# Redesigning a nanobody against UPF0102 protein ENQ61_04885

The target is UPF0102 protein ENQ61_04885 from Chloroflexota, numbered sequentially: MANTKSTKHTPNKHHTGQRGETAAAAYLQANGYTIVGMNWRCKVGEIDIIARAADGLYVFVEVRTRESIDTAFESVTPHKREKMIRAAYAYADIHPDADENWRIDVIAVVLTLDQPIIQHVQDALDW

The starting binder is a nanobody, also numbered sequentially: DVQLVESGGGLVQPGGSLRLSCAASESVSSLGTLAWYRQGPGEQRELVAVIKRKGRTRYADSVKGRFTISRDNAKNMVYLLMSNLRPEDTAVYYCNRIDEGPWGQGTQVTVSS

Here is the predicted structure of the unmutated complex.
Amino acid sequence: MANTKSTKHTPNKHHTGQRGETAAAAYLQANGYTIVGMNWRCKVGEIDIIARAADGLYVFVEVRTRESIDTAFESVTPHKREKMIRAAYAYADIHPDADENWRIDVIAVVLTLDQPIIQHVQDALDW
Amino acid sequence: DVQLVESGGGLVQPGGSLRLSCAASESVSSLGTLAWYRQGPGEQRELVAVIKRKGRTRYADSVKGRFTISRDNAKNMVYLLMSNLRPEDTAVYYCNRIDEGPWGQGTQVTVSS
């Protein structure tokens, strides 16, 4: 089962993001979260990972894959924060289990040749 | 296909009050979560207040305790009551569904001594 990658040395942005999201999902599972869905989209935004904490709380996770933890967190702009909040409310409007029972987390991922470097910030927005 | 039209803005002195109105072209009770946003000079638009279908509200920290969002399903209206206004509240205010993209014209609020 061979997956032929591009012959260019520049990583595909889409491929790097998927590796970051896979790493974040594995981290969450290893830390007791259940993955409910990935890449959920609505008209106003998207949610990278939808997870449930052990206590049943919905956790909407934004994954930022960058060259360093600091640049990953810096990439969450005010505009991005608004879109994340709107997407969370949109999800909760059509999923009653999540209504009034969610938070938004950010996971920064740095891909390495070995183990990814991960930093998880719970309840990362001022909402 | 739902139109939300903002009104009620104006010029007000610091410490004053103002009520913004948002008229919906469809029944407000059939809409999900509704919100007020604002965009100050040279700034990005920010979410100010949220009201869910069942009436529960949330507020940005910068306006908590001073602003009140409400909905009147019988009149198809959403309101934002703003009290103790400050110069930093100066912005164009927008009403929208939380899950929709298009923005209306907004209503200008100017707080100036």

Structures and outcomes alike are computed, not measured: the effect of each sequence change is inferred from how a structure prediction model scores the interface.

## Gly32→Tyr, Ile98→Gln and Asp99→Phe

What happens when the binder's CDR1 gains a tyrosine at position 32, while CDR3 swaps Ile98 for glutamine and Asp99 for phenylalanine?

This candidate is far inferior by the score, and the parent sequence stays as it is. In the parent, Ile98 lies against the target's Arg86 and Tyr89, and its backbone hydrogen-bonds to Arg86. Gly32 and Asp99 make only slight contact. The model finds no dependable arrangement for the candidate, so there are no new contacts to compare. One plausible reason is that glutamine puts a polar group where a greasy side chain was packed, but the three mutations are not separated here.

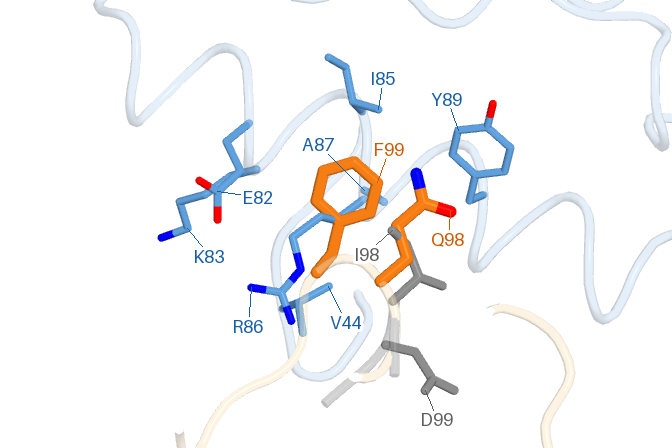
Ile98→Gln and Asp99→Phe laid onto the earlier design's pose, near the target's Val44, Arg86 and Tyr89, with the old side chains gray, the new ones orange and the target's residues blue. Only one of the repeated predictions is pictured each time, with dashes for its possible hydrogen bonds; some don't hold up in repeat predictions, and the text doesn't count them.

## Arg58→Pro, Asp99→Ser and Glu100→Leu

Can proline replace Arg58 in CDR2 while serine and leucine replace Asp99 and Glu100 in CDR3?

Predicted binding is weaker, so none of the three is kept. Arg58 hydrogen-bonds to the backbone of the target's Trp127 and packs on its ring; Pro58 keeps only the packing. Ser99 gains a hydrogen bond to the target's Asp93, but Leu100 loses both the salt bridge to Lys43 and the backbone hydrogen bond to Arg86. The binder's Thr33 also lets go of Asp93. Part of the loss may come from proline, whose side chain cannot hydrogen-bond, though the candidate does not isolate it.

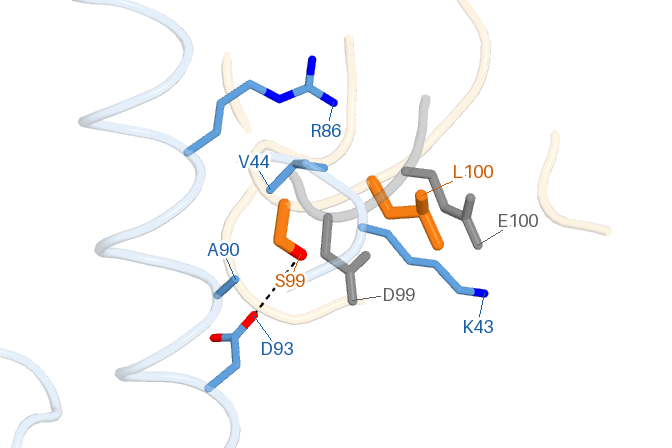
Asp99→Ser and Glu100→Leu, shown with the target's Lys43, Val44, Arg86, Ala90 and Asp93.

## Thr33→Asp, Arg56→Ser and Arg58→Gln

What if CDR1 takes an aspartate at position 33, and two CDR2 arginines, 56 and 58, become serine and glutamine?

The candidate is expected to be a much weaker binder, and the parent sequence is unchanged. Thr33 hydrogen-bonds to the target's Asp93 through both backbone and side chain, Arg56 forms a salt bridge with Glu100, and Arg58 holds Trp127. The model gives no trustworthy pose for the replacements. A likely contributor is charge: Asp33 brings a negative group towards Asp93, while the other two mutations remove positive charge near an acidic patch.

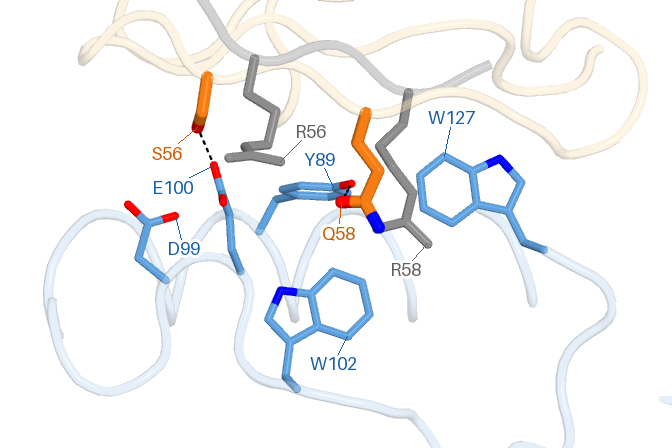
Arg56→Ser and Arg58→Gln, shown with the target's Tyr89, Asp99, Glu100, Trp102 and Trp127.

## Lys52→Asn

Lys52, in CDR2, faces the target's acidic residues. How does a shorter, uncharged asparagine do there?

It is predicted to be helpful, and Asn52 joins the parent sequence. The lysine forms salt bridges with the target's Asp93 and Asp99 and lies against Glu100; the asparagine hydrogen-bonds to Asp99 and Glu100 instead. Nearby, the binder's Arg53 now reaches the backbone of Asp93, although Glu100 of the binder loses its salt bridge to Lys43. The contacts do not fully explain the gain. Perhaps a small polar side chain can satisfy these acids without needing a full charge.

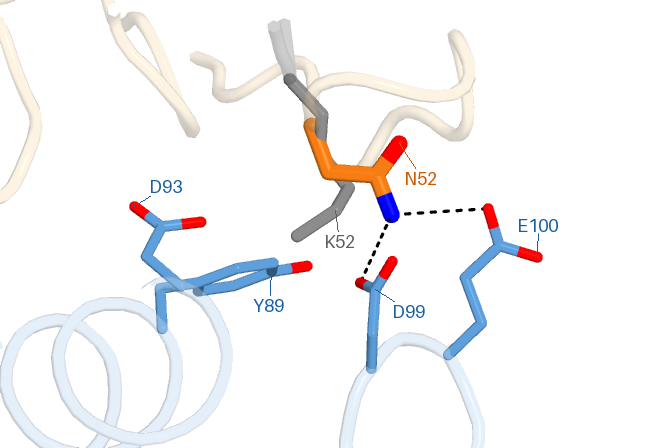
Lys52→Asn beside the target's Tyr89, Asp93, Asp99 and Glu100.

## Asp99→Met

Asp99 in CDR3 has only light contact with the target's Lys43 and Val44. Does a larger, greasy methionine use the space better?

By the score it is inferior, so Asp99 remains. Met99 does pack on the target's Cys42 and Ala90, which the aspartate does not. Yet it gives up a negative charge close to Lys43, and that may cost more than the added packing returns.

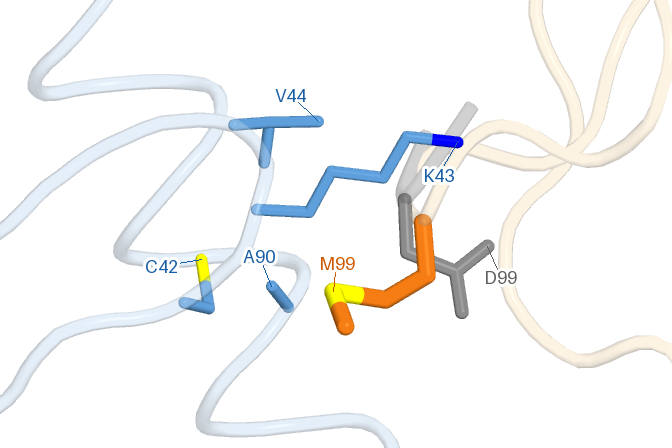
Asp99→Met beside the target's Cys42, Lys43, Val44 and Ala90.

## Thr33→Phe and Asn52→Lys

How does the design respond to an aromatic ring at position 33 in CDR1, combined with a return to lysine at position 52 in CDR2?

A predicted loss follows, and neither mutation is carried forward. Thr33 packs on the target's Tyr89 and makes two kinds of hydrogen bond to Asp93. Phe33 covers Tyr89, Ala92 and Asp93, but both hydrogen-bonding links vanish. Lys52 packs on Tyr89 and Glu100 in place of asparagine's hydrogen bonds. The lysine's share fits the earlier single swap at this position; phenylalanine, which has no polar group on its side chain, may add to the loss, but that is not isolated.

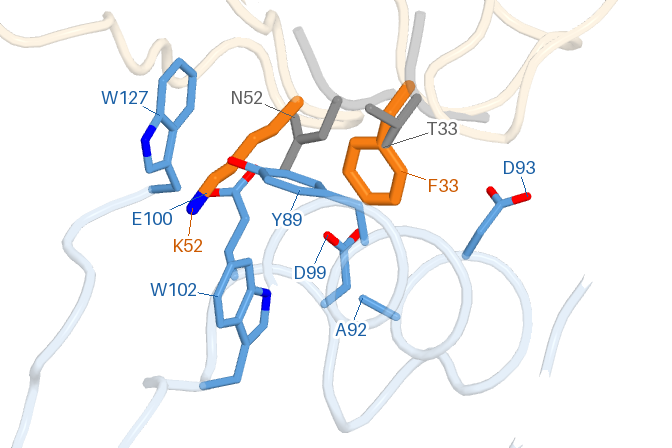
Thr33→Phe and Asn52→Lys, shown with the target's Tyr89, Asp93, Asp99, Glu100 and Trp127.

## Ser29→Phe and Thr33→Tyr

Two CDR1 positions change together: Ser29 becomes phenylalanine and Thr33 becomes tyrosine. Is a more aromatic loop an advantage?

The pair is predicted to be very harmful, and the parent sequence keeps Ser29 and Thr33. Residue 29 has no lasting contact with the target in either form. Tyr33 packs on the target's Tyr89, Ala92 and Asp93 and hydrogen-bonds to Asp99, but the hydrogen bonds to Asp93 are gone. The binder's Asp99 also ends up near Asp93, a pairing of like charges that may be part of the trouble.

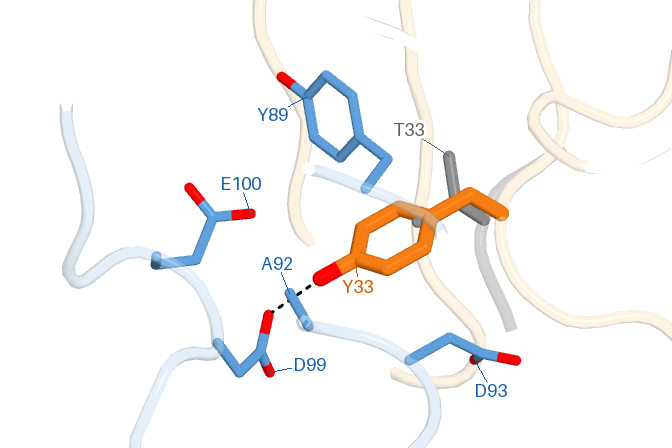
Thr33→Tyr beside the target's Tyr89, Ala92, Asp93, Asp99 and Glu100, from the candidate that also carries Ser29→Phe.

## Thr33→Tyr

And if tyrosine enters position 33 alone, with Ser29 left in place?

Predicted binding is still weaker than the parent sequence's, though the drop is less severe than for the pair, and Thr33 stays. The exchange is the same: broader packing on the target's Tyr89, Ala92 and Asp93 and a new hydrogen bond to Asp99, against the loss of those to Asp93. Tyrosine's bulk may prevent the close approach that threonine manages. The comparison also hints that Phe29 does harm of its own, for which the contacts offer no clear cause.

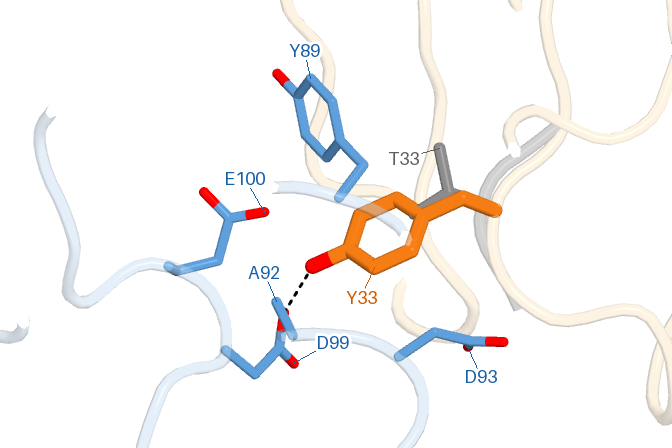
Thr33→Tyr as a single mutation, beside the target's Tyr89, Ala92, Asp93, Asp99 and Glu100.

## Lys54→Asn and Arg58→Lys

In CDR2, what comes of trading Lys54 for asparagine and Arg58 for lysine?

This candidate is superior by the score, and both mutations enter the parent sequence. Lys54 rests against the target's Glu100, whereas Asn54 hydrogen-bonds to Asp99. Arg58 packs on Tyr89 and Trp127 and hydrogen-bonds to Tyr89; Lys58 settles on Leu125 and Trp127. Lysine keeps arginine's positive charge with a less bulky end, which may suit the space by Trp127. Still, the two mutations arrive together, so the gain belongs to the pair.

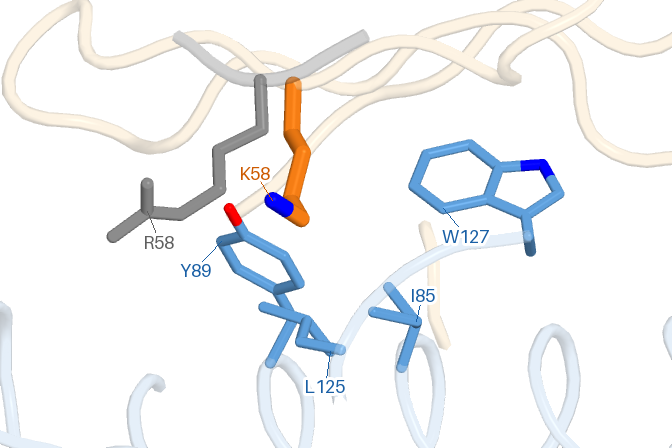
Arg58→Lys beside the target's Ile85, Tyr89, Leu125 and Trp127.

## Thr33→Ala and Ile98→Val

Two side chains are trimmed here, Thr33 to alanine in CDR1 and Ile98 to valine in CDR3. How much do the lost atoms matter?

The candidate is expected to be a weaker binder, and both trims are dropped. Ala33 still packs on the target's Tyr89 and keeps its backbone hydrogen bond to Asp93, but the side chain's own hydrogen bond disappears. Val98 packs on Tyr89 alone, where isoleucine also covers Arg86 and Ala90, although its backbone does bond to Arg86. Less contact from smaller side chains is a reasonable explanation, with the blame undivided.

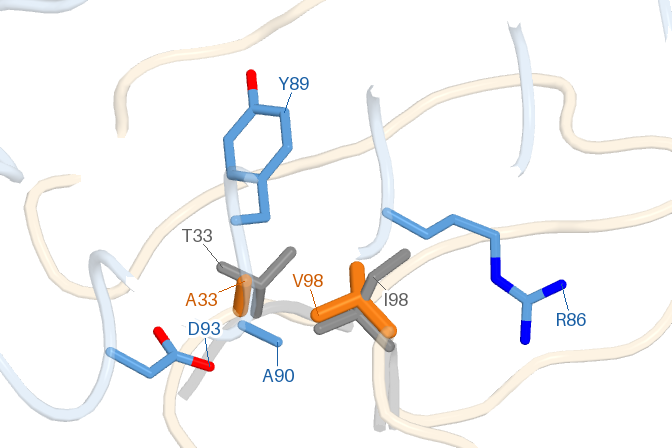
Thr33→Ala and Ile98→Val, shown with the target's Arg86, Tyr89, Ala90 and Asp93.

## Asn52→Gln and Asn54→Lys

What if Asn52 lengthens to glutamine while position 54 goes back to lysine, both in CDR2?

Together they are predicted to be harmless, leaving the result about level, and the parent sequence is kept. Gln52 packs on the target's Tyr89 and Glu100 and hydrogen-bonds to the backbone of Asp99. Lys54 replaces asparagine's hydrogen bond to Asp99 with a salt bridge, and also touches Glu100. These additions may be offset by thinner packing elsewhere, since the binder's Tyr37 and Leu47 come away from Arg86.

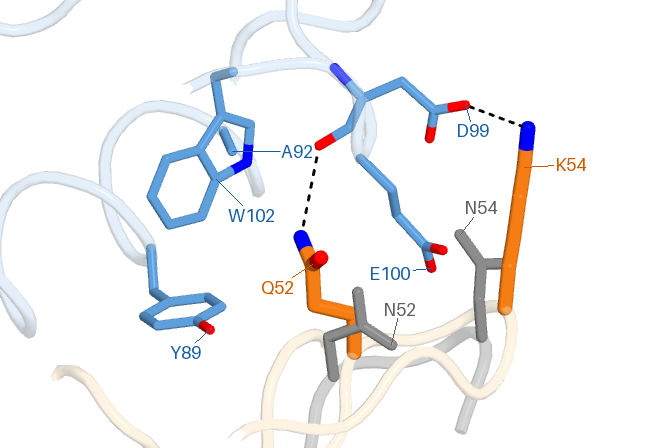
Asn52→Gln and Asn54→Lys, shown with the target's Tyr89, Asp99, Glu100 and Trp102.

## Thr33→Leu

Leucine is a modest step up in size from threonine. Does position 33 in CDR1 accept it?

It is predicted to be very harmful, so Thr33 stays once more. The parent's threonine packs on the target's Tyr89 and hydrogen-bonds to Asp93; with leucine the model reaches no reliable pose. This is a single mutation, so the fall is leucine's own. Its side chain is nonpolar and cannot hydrogen-bond to Asp93, which is the likeliest reason.

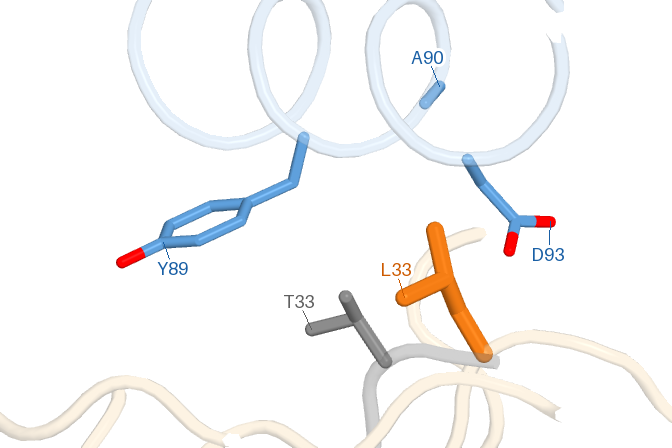
Thr33→Leu beside the target's Tyr89, Ala90 and Asp93.

## Tyr59→Leu

Tyr59 sits at the end of CDR2 and only grazes the target's Trp127. Does its aromatic ring matter?

Apparently not: the score is essentially unchanged, and the parent sequence retains Tyr59. Leu59 grazes Trp127 in the same way. A side chain with so little contact probably has little to lose.

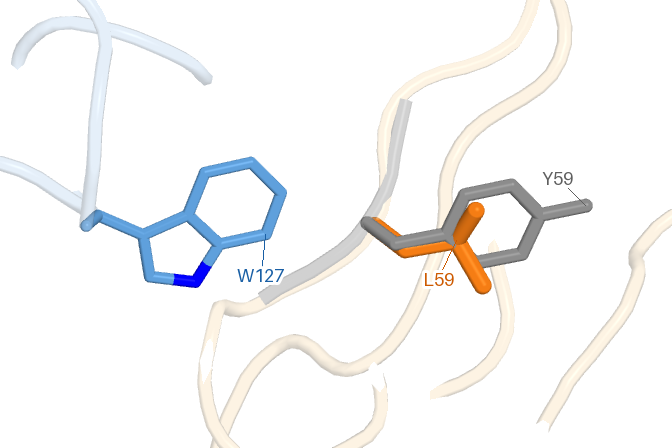
Tyr59→Leu beside the target's Trp127.

## Asn54→Lys, Arg56→Lys and Arg97→Glu

This candidate restores lysine at position 54, changes Arg56 to lysine, both in CDR2, and reverses the charge of Arg97 in CDR3. Where does that lead?

To a predicted gain, and all three mutations are carried forward. Lys54 forms a salt bridge with the target's Asp99 in place of asparagine's hydrogen bond. Lys56 packs on Glu100 but no longer makes arginine's salt bridge. Arg97 sits near the target's Lys43, positive beside positive; Glu97 removes that clash and lightly touches Arg86. Better-matched charge is a fair inference for the set, but no single mutation can claim the credit.

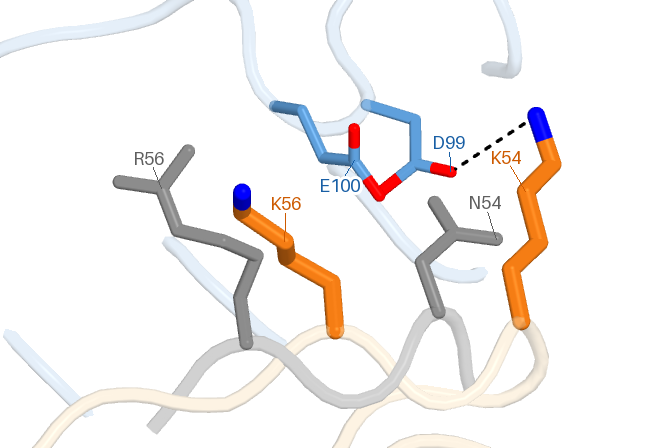
Asn54→Lys and Arg56→Lys, shown with the target's Asp99 and Glu100.

## Glu100→Ser

Glu100 in CDR3 forms a salt bridge with the target's Lys43. What is that bridge worth?

Little, by this prediction: the serine candidate scores about the same, and the parent sequence keeps Glu100. Ser100 loses the bridge but still hydrogen-bonds to Arg86 through its backbone. That retained link, which does not depend on the side chain, may be why the swap is tolerated.

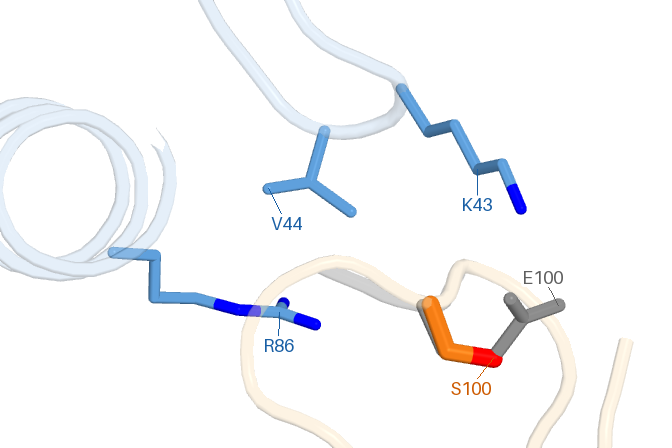
Glu100→Ser beside the target's Lys43, Val44 and Arg86.

## Thr33→Ala, Lys58→Arg and Gly101→Asp

Can new charged contacts from Arg58 in CDR2 and Asp101 in CDR3 make up for alanine at position 33 in CDR1?

The candidate is inferior by the score, and the parent sequence stands. Arg58 adds a salt bridge to the target's Glu100 and packing on Trp102, while keeping its hold on Trp127. Asp101 forms a salt bridge with Arg86. Ala33, however, again lacks the side-chain hydrogen bond to Asp93, and the binder's Arg53 loses its link to the same residue's backbone. Weaker polar contact at Asp93 may outweigh the new bridges, though the mutations are not tested apart.

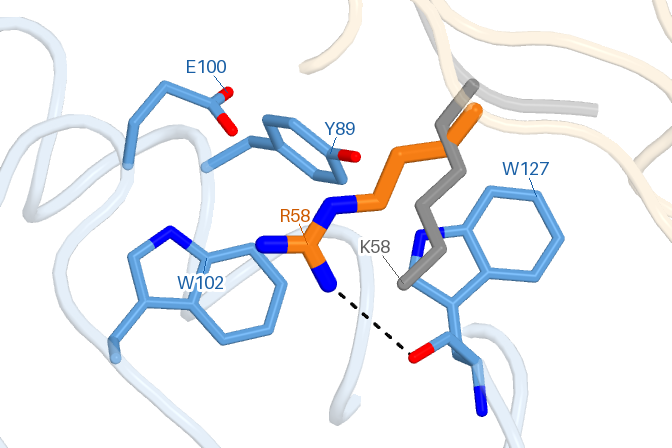
Lys58→Arg beside the target's Tyr89, Glu100, Trp102 and Trp127.

## Ile98→Leu

Leucine and isoleucine have the same atoms, branched differently. Does CDR3 notice the difference at position 98?

Very much so: predicted binding is far weaker, and Ile98 remains. Leu98 touches the same target residues, Arg86, Tyr89 and Ala90, but its backbone hydrogen bond to Arg86 is lost. The binder's Tyr37 also gives up Glu82 and Arg86. Side-chain shape is the probable cause, since size and greasiness hardly change.

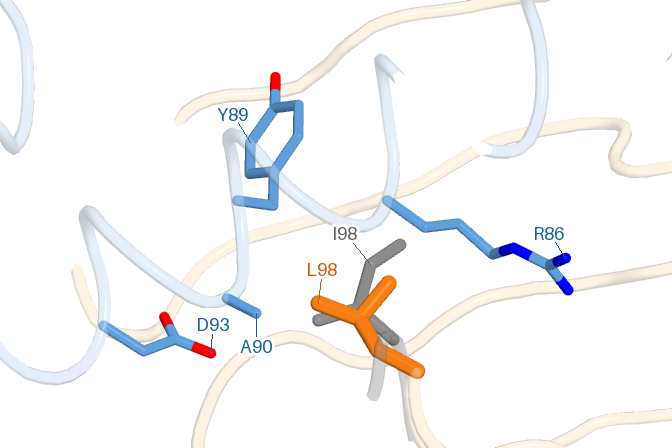
Ile98→Leu beside the target's Arg86, Tyr89, Ala90 and Asp93.

## Asn52→Met, Glu97→Gln and Ile98→Tyr

What follows when CDR2 receives methionine at position 52 and CDR3 receives glutamine at 97 and tyrosine at 98?

A large predicted loss, with nothing carried forward. Asn52 hydrogen-bonds to the target's Asp99 and Glu100, Glu97 has slight contact with Arg86, and Ile98 is packed on Arg86, Tyr89 and Ala90. No convincing pose emerges for the candidate. Tyrosine is much bulkier than isoleucine and may not fit that spot, but methionine's lack of hydrogen-bonding ability could matter too.

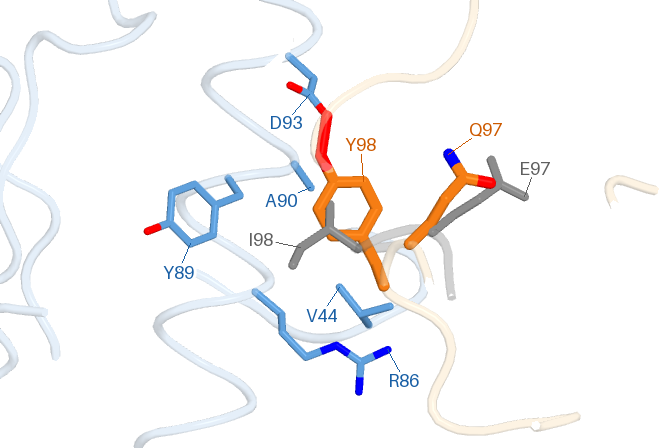
Glu97→Gln and Ile98→Tyr, shown with the target's Val44, Arg86, Tyr89, Ala90 and Asp93.

## Ile98→Gln

Glutamine appeared at position 98 earlier, in company. How does it fare alone in CDR3?

It is expected to be a much weaker binder, so the parent sequence keeps Ile98. The isoleucine's packing on the target's Arg86, Tyr89 and Ala90 has no dependable replacement, as the model again settles on no clear pose. A polar side chain probably suits this greasy contact poorly. The result also makes glutamine a likely contributor to the first candidate's failure, though the surrounding sequence differs.

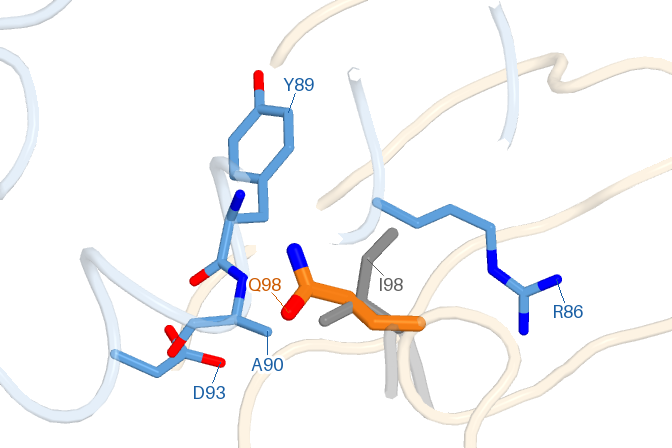
Ile98→Gln laid onto the earlier design's pose, beside the target's Arg86, Tyr89, Ala90 and Asp93.

## The best design and what the target wants

Which sequence comes out ahead? It is the parent sequence after Asn54→Lys, Arg56→Lys and Arg97→Glu. Compared with the start it carries Asn52, Lys56, Lys58 and Glu97, with Lys54 back to its original identity, and its predicted binding is far stronger: DVQLVESGGGLVQPGGSLRLSCAASESVSSLGTLAWYRQGPGEQRELVAVINRKGKTKYADSVKGRFTISRDNAKNMVYLLMSNLRPEDTAVYYCNEIDEGPWGQGTQVTVSS

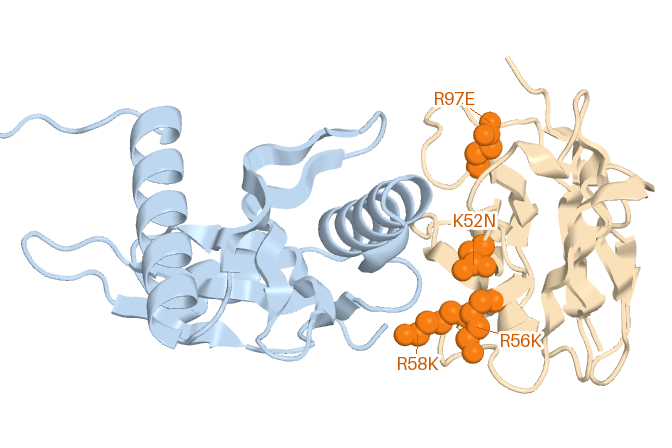
The whole final complex, with the target pale blue, the binder pale orange and the side chains that differ from the start as orange spheres.

What do the predictions favor in a binder for this target? Above all, two positions that should be left alone. Position 33 wants a small side chain that can hydrogen-bond to the target's Asp93: threonine outranks tyrosine and leucine in single swaps, and aspartate, phenylalanine and alanine appear only in losing combinations. Position 98 wants isoleucine against Arg86, Tyr89 and Ala90. Leucine and glutamine each fail alone, and valine and tyrosine fail in company.

What suits the acidic patch of Asp93, Asp99 and Glu100? Asparagine at position 52, which beats lysine directly; glutamine looks tolerable there when paired with Lys54. Lysines at 54, 56 and 58 belong to the best design, with 58 also resting on Trp127, but their separate worth is unproven.

And near the target's Lys43 and Arg86? Negative charge seems the safer choice. Asp99 outranks methionine, and Glu97 arrives with a winning set. Glu100 is less critical, since serine does about as well, and Tyr59 can become leucine at no predicted cost.

What should be avoided, then? The predictions disfavor bulk or lost polarity at position 33, any tested substitute for Ile98, and trust in contact alone: several candidates gain packing or salt bridges and still rank lower.